The target is a secondary thiamine-phosphate synthase enzyme from the TACK group: MRYHSGRVALETGRRLEVLDVTGYVKRIVRESGIKRGLVNLWIPHTTAAITINEHDPDLWNDILTTFSRLVPIKGEYRHNSKYRWMPNEQNAHAHILSSMMKPSLTIPLEDGRLQLGSWQSILFIEMDGPRSRTVQVTLIGE

The starting design is a helical minibinder of 83 residues: SRERIRRLEREESELEAELKRMYRYLVARYGERFLAVMEAGITSEEIRRIIAGGSPSFAREVRAFLAIYKRYLEVWAELQRLQ

Structure prediction before any mutation:
């Protein structure tokens, strides 16, 4: 049983943004030398999320447009009103959306490969950018 | 320069956490009197009047909060300028 950890460091550029991080995670898997086991991804942020979906920028725009309709950035929120004195805390929409999504994923690893389906990519969802963000990657296996 | 930005981002995050802790404490202890400080705007002369009307402990604790908030705004402004 081997343990390996790595980190994907991201710089996001927009308030709402989808980044495909699959390649970064694959690099960490290769560097680990682990061929069989589990890969865990953890988002240590309350205003971002991690998910699996298709690598399709048009779909990403549809997702973000839908998020904006369901939970508007400029809505009236008690969080925002309470913290109106903090410029970085006008972000209740991001807290709400992240609560509806996942802070983590676990992906099986076989023969040194992530067991992703043909249409599955690992997507980081920024909801309060621009920000410096981290995806924590932990591998346990053989 | 990137090292400076990362250092400032870390300081900003630490100050935000401290300010949130102090805010919760001050609201719990002083209620409407402290909330009046936040409504007045932190740079206003009305804050001096509100502080003068409160207890010595209120004055001391609110001044400590405002000092940290001033540093937070300086850090935030510097980051906006560098980015």
């Amino acid at each position: 049983m081997r343990y390996h950890s790595g980190r994907v460091a991201l710089e996001t550029g927009r308030r709402l943004e989808v980044l495909d991080v699959t390649g970064y995670v694959k690099r960490i898997v290769r560097e680990s030398g682990i061929k069989r086991g589990l890969v865990n991804l953890w988002i240590p942020h309350t205003t971002a999320a991690i998910t699996i979906n298709e690598h399709d920028p048009d779909l990403w725009n549809d997702i973000l447009t839908t998020f904006s309709r369901l939970v508007p950035i400029k809505g009236e929120y008690r969080h925002n009103s309470k913290y109106r004195w903090m410029p970085n805390e006008q972000n209740a929409h991001a807290h709400i959306l992240s609560s509806m999504m996942k802070p983590s994923l676990t992906i099986p690893l076989e023969d040194g490969r992530l067991q992703l389906g043909s249409w599955q990519s690992i997507l980081f969802i920024e909801m309060d950018g621009p920000r410096s963000r981290t995806v924590q990657v932990t591998l346990i296996g053989e | 320069s990137r090292e400076r930005i990362r250092r400032l981002e870390r300081e900003e995050s630490e100050l935000e956490a401290e300010l949130k802790r102090m805010y919760r404490y001050l609201v719990a202890r002083y209620g409407e009197r402290f909330l009046a400080v936040m409504e007045a705007g932190i740079t206003s002369e009305e804050i001096r009047r509100i502080i003068a009307g409160g207890s010595p402990s209120f004055a001391r604790e609110v001044r400590a909060f405002l000092a940290i908030y001033k540093r937070y705004l300086e850090v935030w402004a510097e980051l906006q300028r560098l980015q």

The site centres on a target loop running from Arg84 to Glu89. Binder helices 1, 2 and 4 surround its Trp85, while helices 1 and 4 also cover its nonpolar Met86 and Pro87 and its polar Asn88 and Glu89. Target strands carrying Glu11 and Ser132 lie alongside. All structures and binding effects here are computed predictions, not experimental results.

## Step 1: position 6

With arginine 6 changed to tyrosine, does the binder match, exceed or fall short of the starting design? Its predicted binding falls short. Arg6, on helix 1, only grazes target Glu11, and the variant cannot be placed reliably on the target. Losing a positive charge near that glutamate may matter, but so faint a contact explains little.

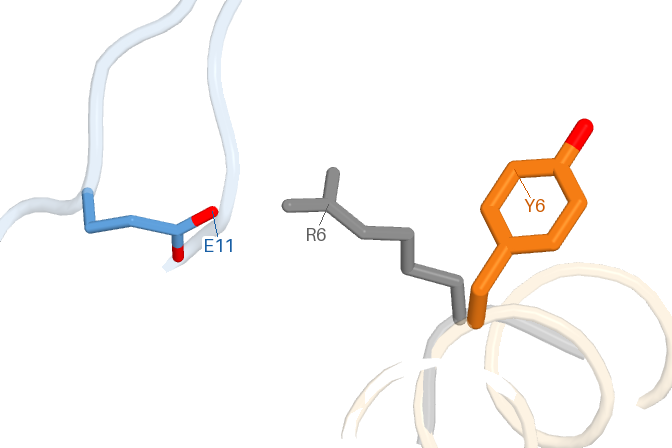
Arginine 6 (gray) to tyrosine (orange) near target Glu11 (blue), with the variant laid onto the earlier pose. Each close-up shows one of several predicted models, with close polar atoms joined by dashes; the text counts only contacts that most of the models share.

## Step 2: position 72

Does changing tyrosine 72 to asparagine push affinity up or down? Down, by prediction. Tyr72, on helix 4, rests against target Met86 and Pro87. The variant's binding position is uncertain, but a small polar amide is probably a poor substitute for a broad ring over these nonpolar residues.

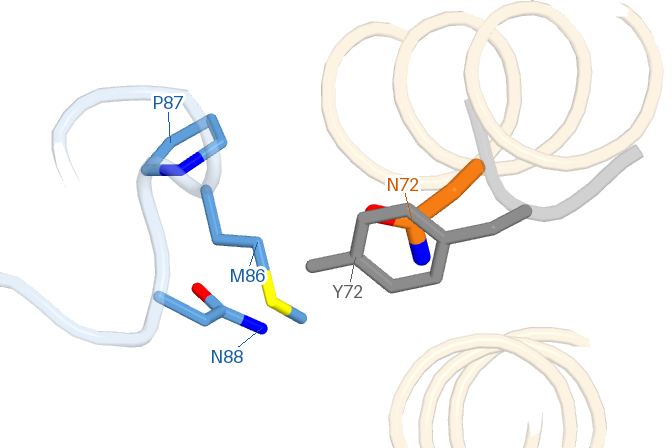
Tyrosine 72 to asparagine, with target Met86, Pro87 and Asn88.

## Step 3: position 39

Does glutamate 39 to tryptophan count as a gain, a loss or neutral? A predicted loss. Glu39, on helix 2, sits at the edge of contact with target Arg84, and no dependable complex emerges with tryptophan. An acid may suit that positive neighbour better than a bulky ring does.

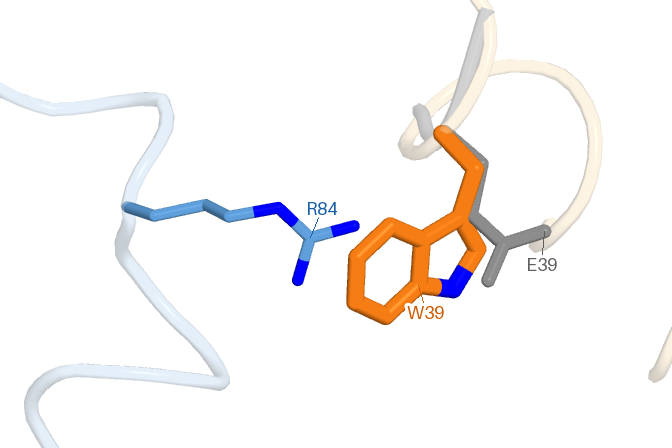
Glutamate 39 to tryptophan near target Arg84, overlaid on the earlier pose.

## Step 4: position 20

Gain, loss or no change from lysine 20 to threonine? A computed loss. From helix 1, Lys20 lies against target Tyr83, Met86 and Glu89, forming a salt bridge with the last. The variant has no reliable placement; short, branched threonine probably cannot span that surface.

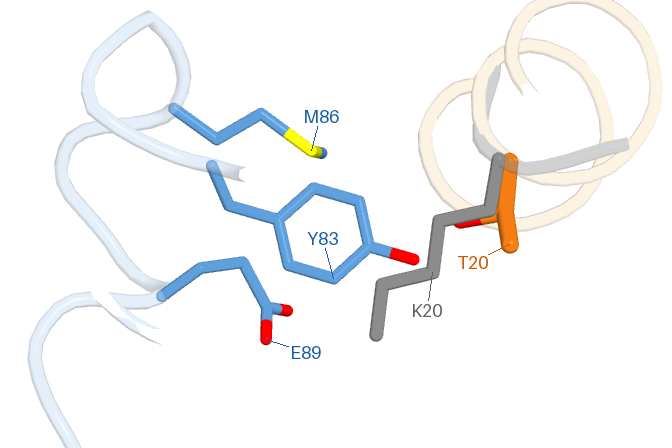
Lysine 20 to threonine, overlaid on the earlier pose, with target Tyr83, Met86 and Glu89.

## Step 5: position 38

How does methionine 38 to threonine affect the favourability of binding? It is predicted to go down. Met38, on helix 2, presses against target Trp85. Where the variant sits is unclear, but threonine is shorter and more polar, and likely covers the indole ring less well.

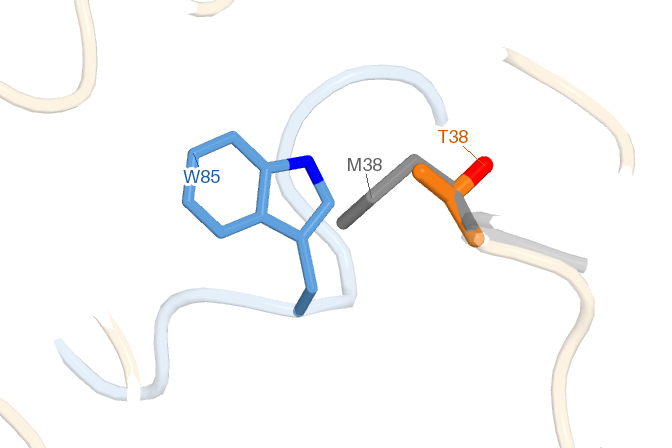
Methionine 38 to threonine beside target Trp85, overlaid on the earlier pose.

## Step 6: position 20

What does lysine 20 to methionine do to affinity? It leaves predicted affinity about the same, so the starting design stays in place. Methionine keeps contact with target Tyr83 and Met86, gives up the Glu89 salt bridge and reaches Trp85. Elsewhere, binder Tyr23 meets target Tyr83, and binder Glu9 loses its hydrogen bond to target Ser132. Set beside threonine, this suggests that length matters more here than charge.

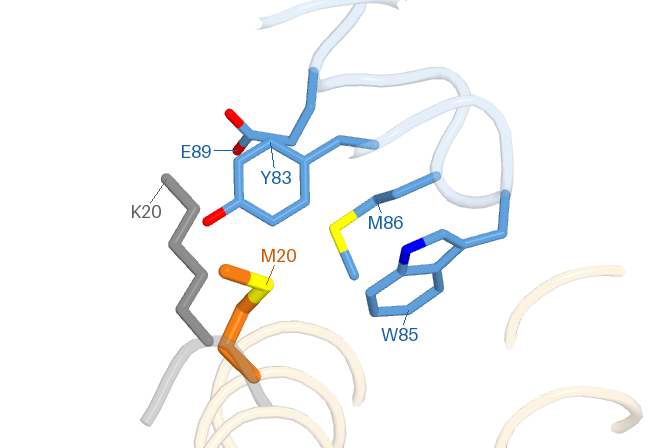
Lysine 20 to methionine, with target Tyr83, Trp85, Met86 and Glu89.

## Step 7: position 9

Does the glutamate 9 to arginine variant retain, exceed or fall short of the starting design's binding? It is predicted to exceed it, and becomes the best design so far. Glu9, on helix 1, hydrogen bonds to target Ser132. Arginine instead forms a salt bridge with target Glu11, hydrogen bonds to the backbone of Thr12 and Arg131, and lies along Pro130, Arg131 and Ser132. Binder Gln83 also meets target Pro130. A long side chain with a positive, hydrogen-donating tip appears well matched to these strands.

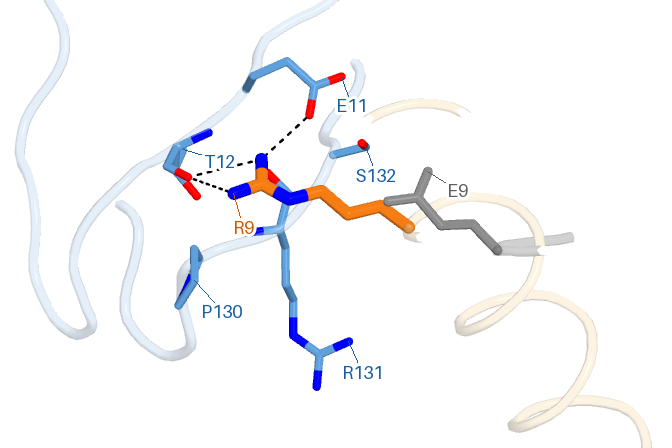
Glutamate 9 to arginine, with target Glu11, Thr12, Pro130, Arg131 and Ser132.

## Step 8: position 12

Which way does glutamate 12 to aspartate move affinity? Sharply down, in the prediction. Glu12, on helix 1, hydrogen bonds to target Asn88, while the variant finds no convincing fit. The charge is unchanged, so aspartate's shorter reach or weaker preference for helices may be responsible.

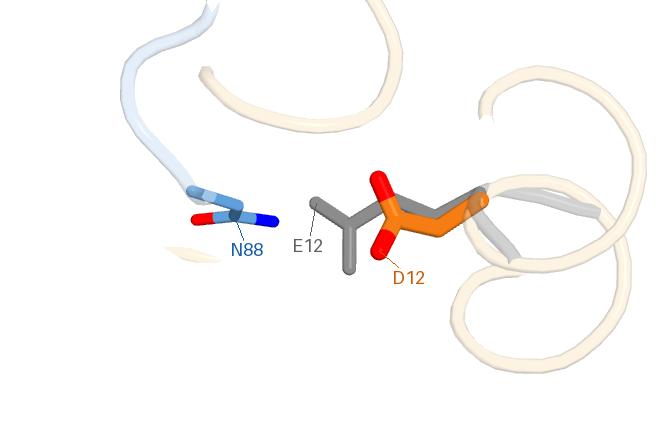
Glutamate 12 to aspartate near target Asn88, overlaid on the earlier pose.

## Step 9: position 38

Is methionine 38 to tyrosine a gain, a loss or neutral for binding? A large predicted loss. Flexible Met38 fits against target Trp85, whereas the tyrosine variant cannot be positioned with any certainty. A rigid ring with a polar tip may be too much for the space.

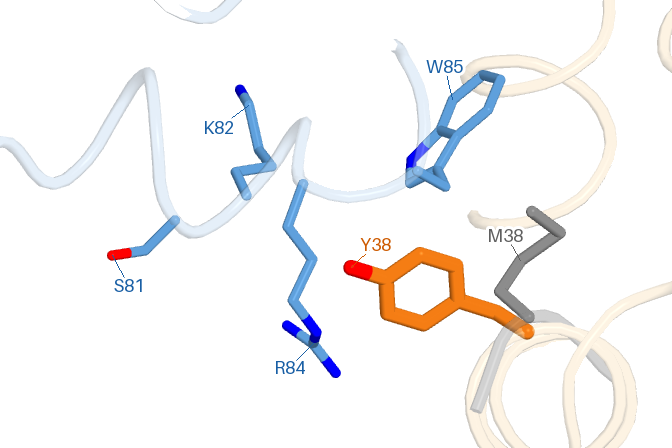
Methionine 38 to tyrosine, overlaid on the earlier pose, with target Ser81, Lys82, Arg84 and Trp85.

## Step 10: position 16

Gain, loss or no change from glutamate 16 to tyrosine? A loss in modelled binding. Glu16, on helix 1, touches target Met86, hydrogen bonds to Asn88 and, in the best design so far, forms a salt bridge with Arg131, though it sits near the like-charged Glu89. Tyrosine lies against target Met86, Asn88 and Glu89 and hydrogen bonds to Glu89, but keeps neither earlier polar link.

Binder Arg9 and Lys20 also lose packing against target Ser132 and Glu89 respectively, and binder Trp76 loses its hydrogen bond to target Asn88. The ring may be crowding its neighbours.

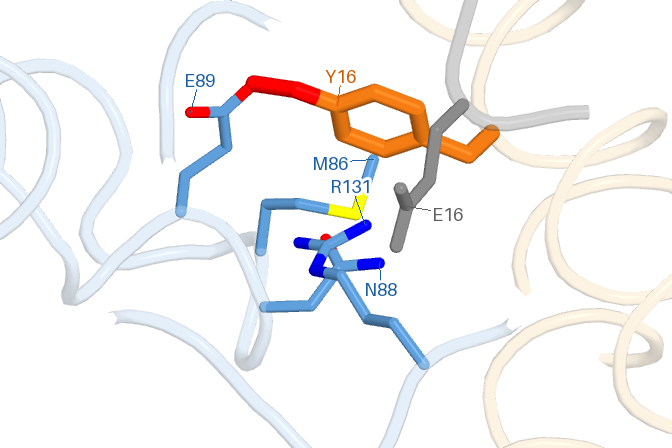
Glutamate 16 to tyrosine, with target Met86, Asn88, Glu89 and Arg131.

## Step 11: position 38

What happens to the favourability of binding with methionine 38 to leucine? It is computed to go up, and Leu38 is carried forward with Arg9. Both methionine and leucine contact target Trp85, but now binder Tyr23 settles against target Lys82 and Tyr83, and binder Glu39 forms a salt bridge with target Arg84. Given the threonine and tyrosine results, this spot seems to favour a medium-sized nonpolar group, with compact leucine perhaps letting its neighbours approach more closely.

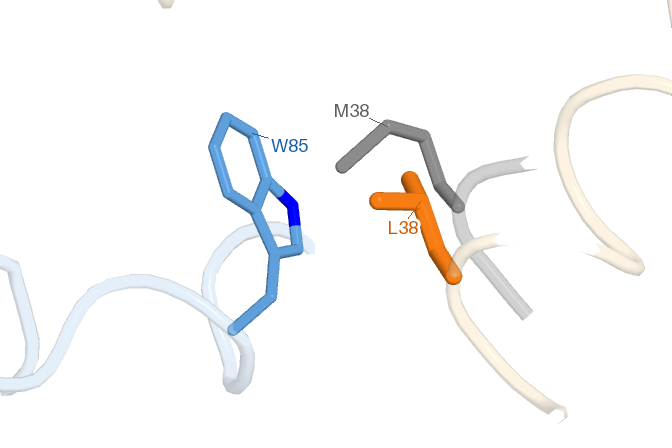
Methionine 38 to leucine beside target Trp85.

## Step 12: position 19

What does leucine 19 to phenylalanine do to affinity? It lowers the predicted affinity. Either side chain at this helix 1 position touches target Trp85 and Met86, so the contacts do not explain the drop. The larger ring may simply fit less comfortably.

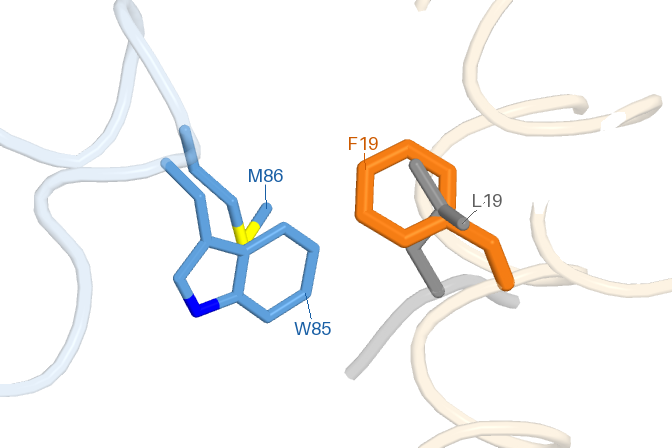
Leucine 19 to phenylalanine, with target Trp85 and Met86.

## Step 13: position 69

Does the tyrosine 69 to leucine variant retain, exceed or fall short of the binding of the best design so far? It is expected to roughly retain it, and Tyr69 stays. On helix 4, tyrosine both leans on target Trp85 and hydrogen bonds to its backbone. Leucine keeps only the packing, which suggests that the hydrogen bond adds little overall.

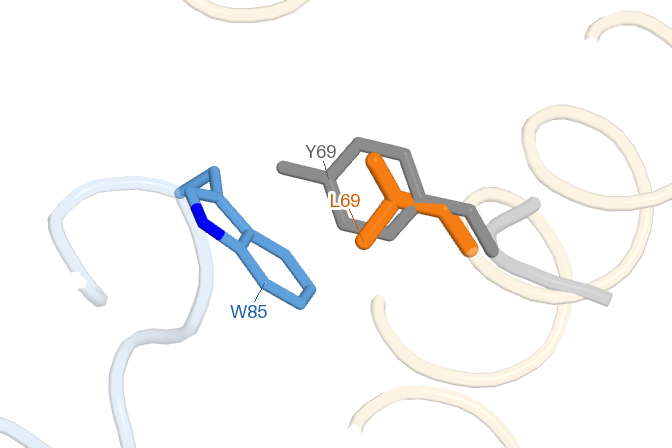
Tyrosine 69 to leucine beside target Trp85.

## Step 14: position 12

Does glutamate 12 to leucine push affinity up or down? Up, by prediction, and Leu12 joins the best design so far. Nonpolar contact replaces the hydrogen bond to target Asn88. Binder Tyr72 and Trp76 also close against that asparagine, although Trp76 loses its own hydrogen bond to it. Leucine favours helices and is easier to bury than either glutamate or aspartate, which may outweigh the lost bonds.

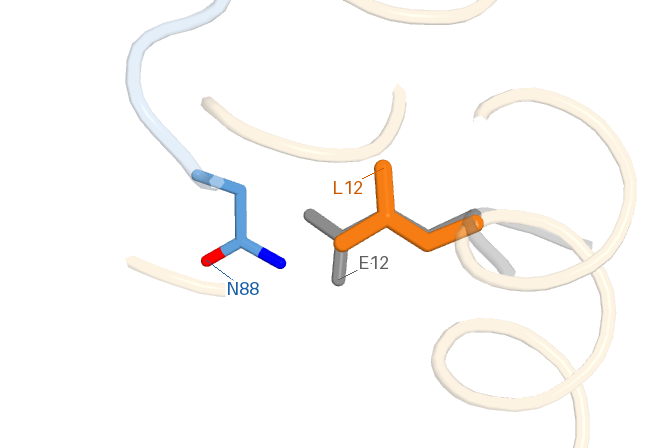
Glutamate 12 to leucine beside target Asn88.

## Step 15: position 9

Should arginine 9 to tyrosine be called a gain, a loss or neutral? A predicted loss. Tyrosine touches only target Pro130, giving up the salt bridge to Glu11 and the backbone hydrogen bonds to Thr12 and Arg131. Binder Lys20 gains contact with target Met86, but binder Tyr72, Leu73 and Gln83 part from target Asn88, Pro87 and Pro130 respectively. Bulk alone apparently cannot replace arginine's polar network.

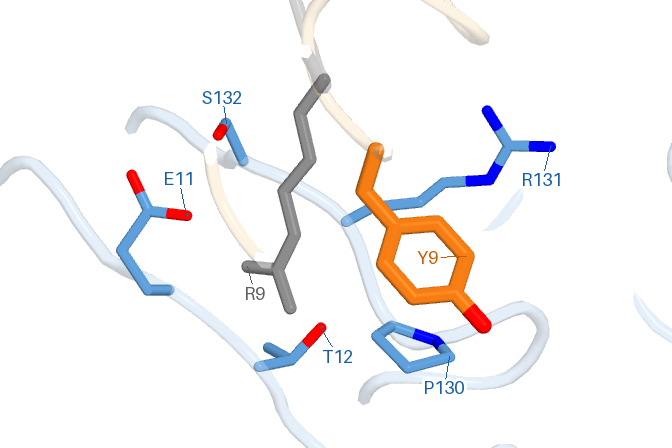
Arginine 9 to tyrosine, with target Glu11, Thr12, Pro130, Arg131 and Ser132.

## Step 16: position 2

Gain, loss or no change from arginine 2 to methionine? Essentially no change in predicted binding, so Arg2 stays. At the start of helix 1, arginine has no lasting contact with the target, while methionine reaches target Glu11. A nonpolar touch on a charged residue at the rim seems to be worth little.

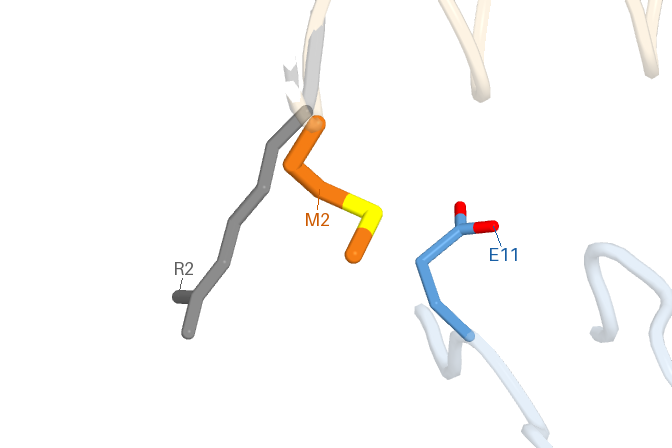
Arginine 2 to methionine near target Glu11.

## Step 17: position 62

How is the favourability of binding affected by valine 62 to alanine? It is modelled as about the same, and the change is not kept. Neither side chain at this helix 4 position consistently reaches the target. Binder Lys20 picks up contact with target Met86, to no evident benefit.

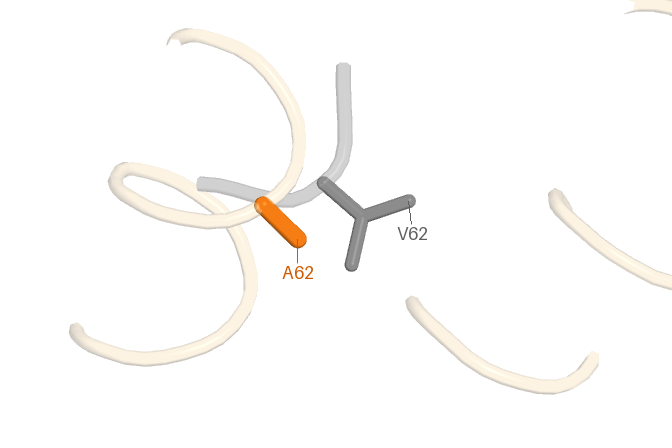
Valine 62 to alanine, with no target residue close enough to be drawn.

## Step 18: position 16

What does glutamate 16 to threonine do to affinity? It raises the predicted affinity, and the change is kept. Threonine preserves the hydrogen bond to target Asn88 and rests against Glu89, while giving up the Met86 contact and the Arg131 salt bridge. Binder Lys20 now meets target Met86 and binder Tyr72 hydrogen bonds to target Asn88, though binder Leu73 leaves target Pro87. Threonine plausibly removes the repulsion from target Glu89 without bringing tyrosine's bulk.

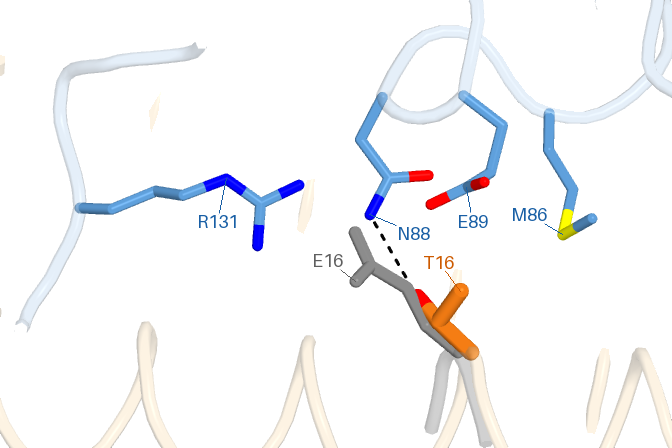
Glutamate 16 to threonine, with target Met86, Asn88, Glu89 and Arg131.

## Which design is best overall?

The design carrying Arg9, Leu12, Thr16 and Leu38 comes first, and is predicted to bind far better than the start, with a confidently modelled interface: SRERIRRLRRELSELTAELKRMYRYLVARYGERFLAVLEAGITSEEIRRIIAGGSPSFAREVRAFLAIYKRYLEVWAELQRLQ

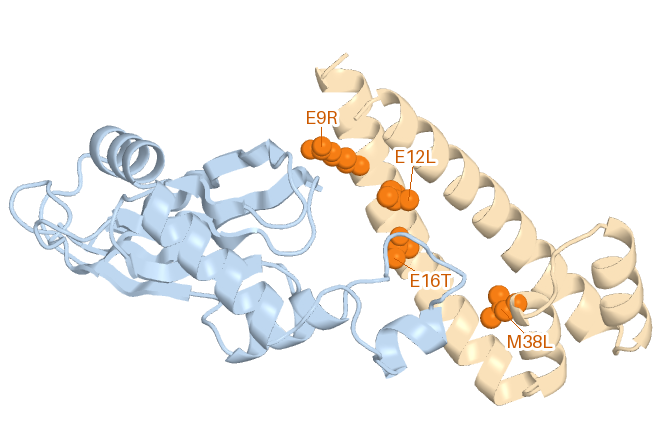
The whole final complex, with the target pale blue, the binder pale orange and the side chains that differ from the start as orange spheres.

## What does this target want from a binder?

The predictions favour a close, largely nonpolar enclosure for target Trp85, built from binder Leu19, Tyr23, Leu38, Phe65 and Tyr69. Leucine is the best residue tried at positions 19 and 38, and serves about as well as tyrosine at 69. Further along the loop, they favour the rings of binder Tyr72 and Trp76 over target Pro87 and Asn88, with nonpolar Leu12 and small, uncharged Thr16 completing the binder's hold on that asparagine.

Around this core, they favour arginine at position 9 to engage target Glu11 and the nearby backbone, a long side chain at 20, and keeping binder Arg6 and Glu39 opposite target Glu11 and Arg84. They count against the aromatic replacements tried at 6, 9, 16, 19, 38 and 39, the shorter polar ones at 12, 20, 38 and 72, and probably a negative charge beside target Glu89. Aspartate at 12 and tyrosine at 38 carry the largest predicted penalties.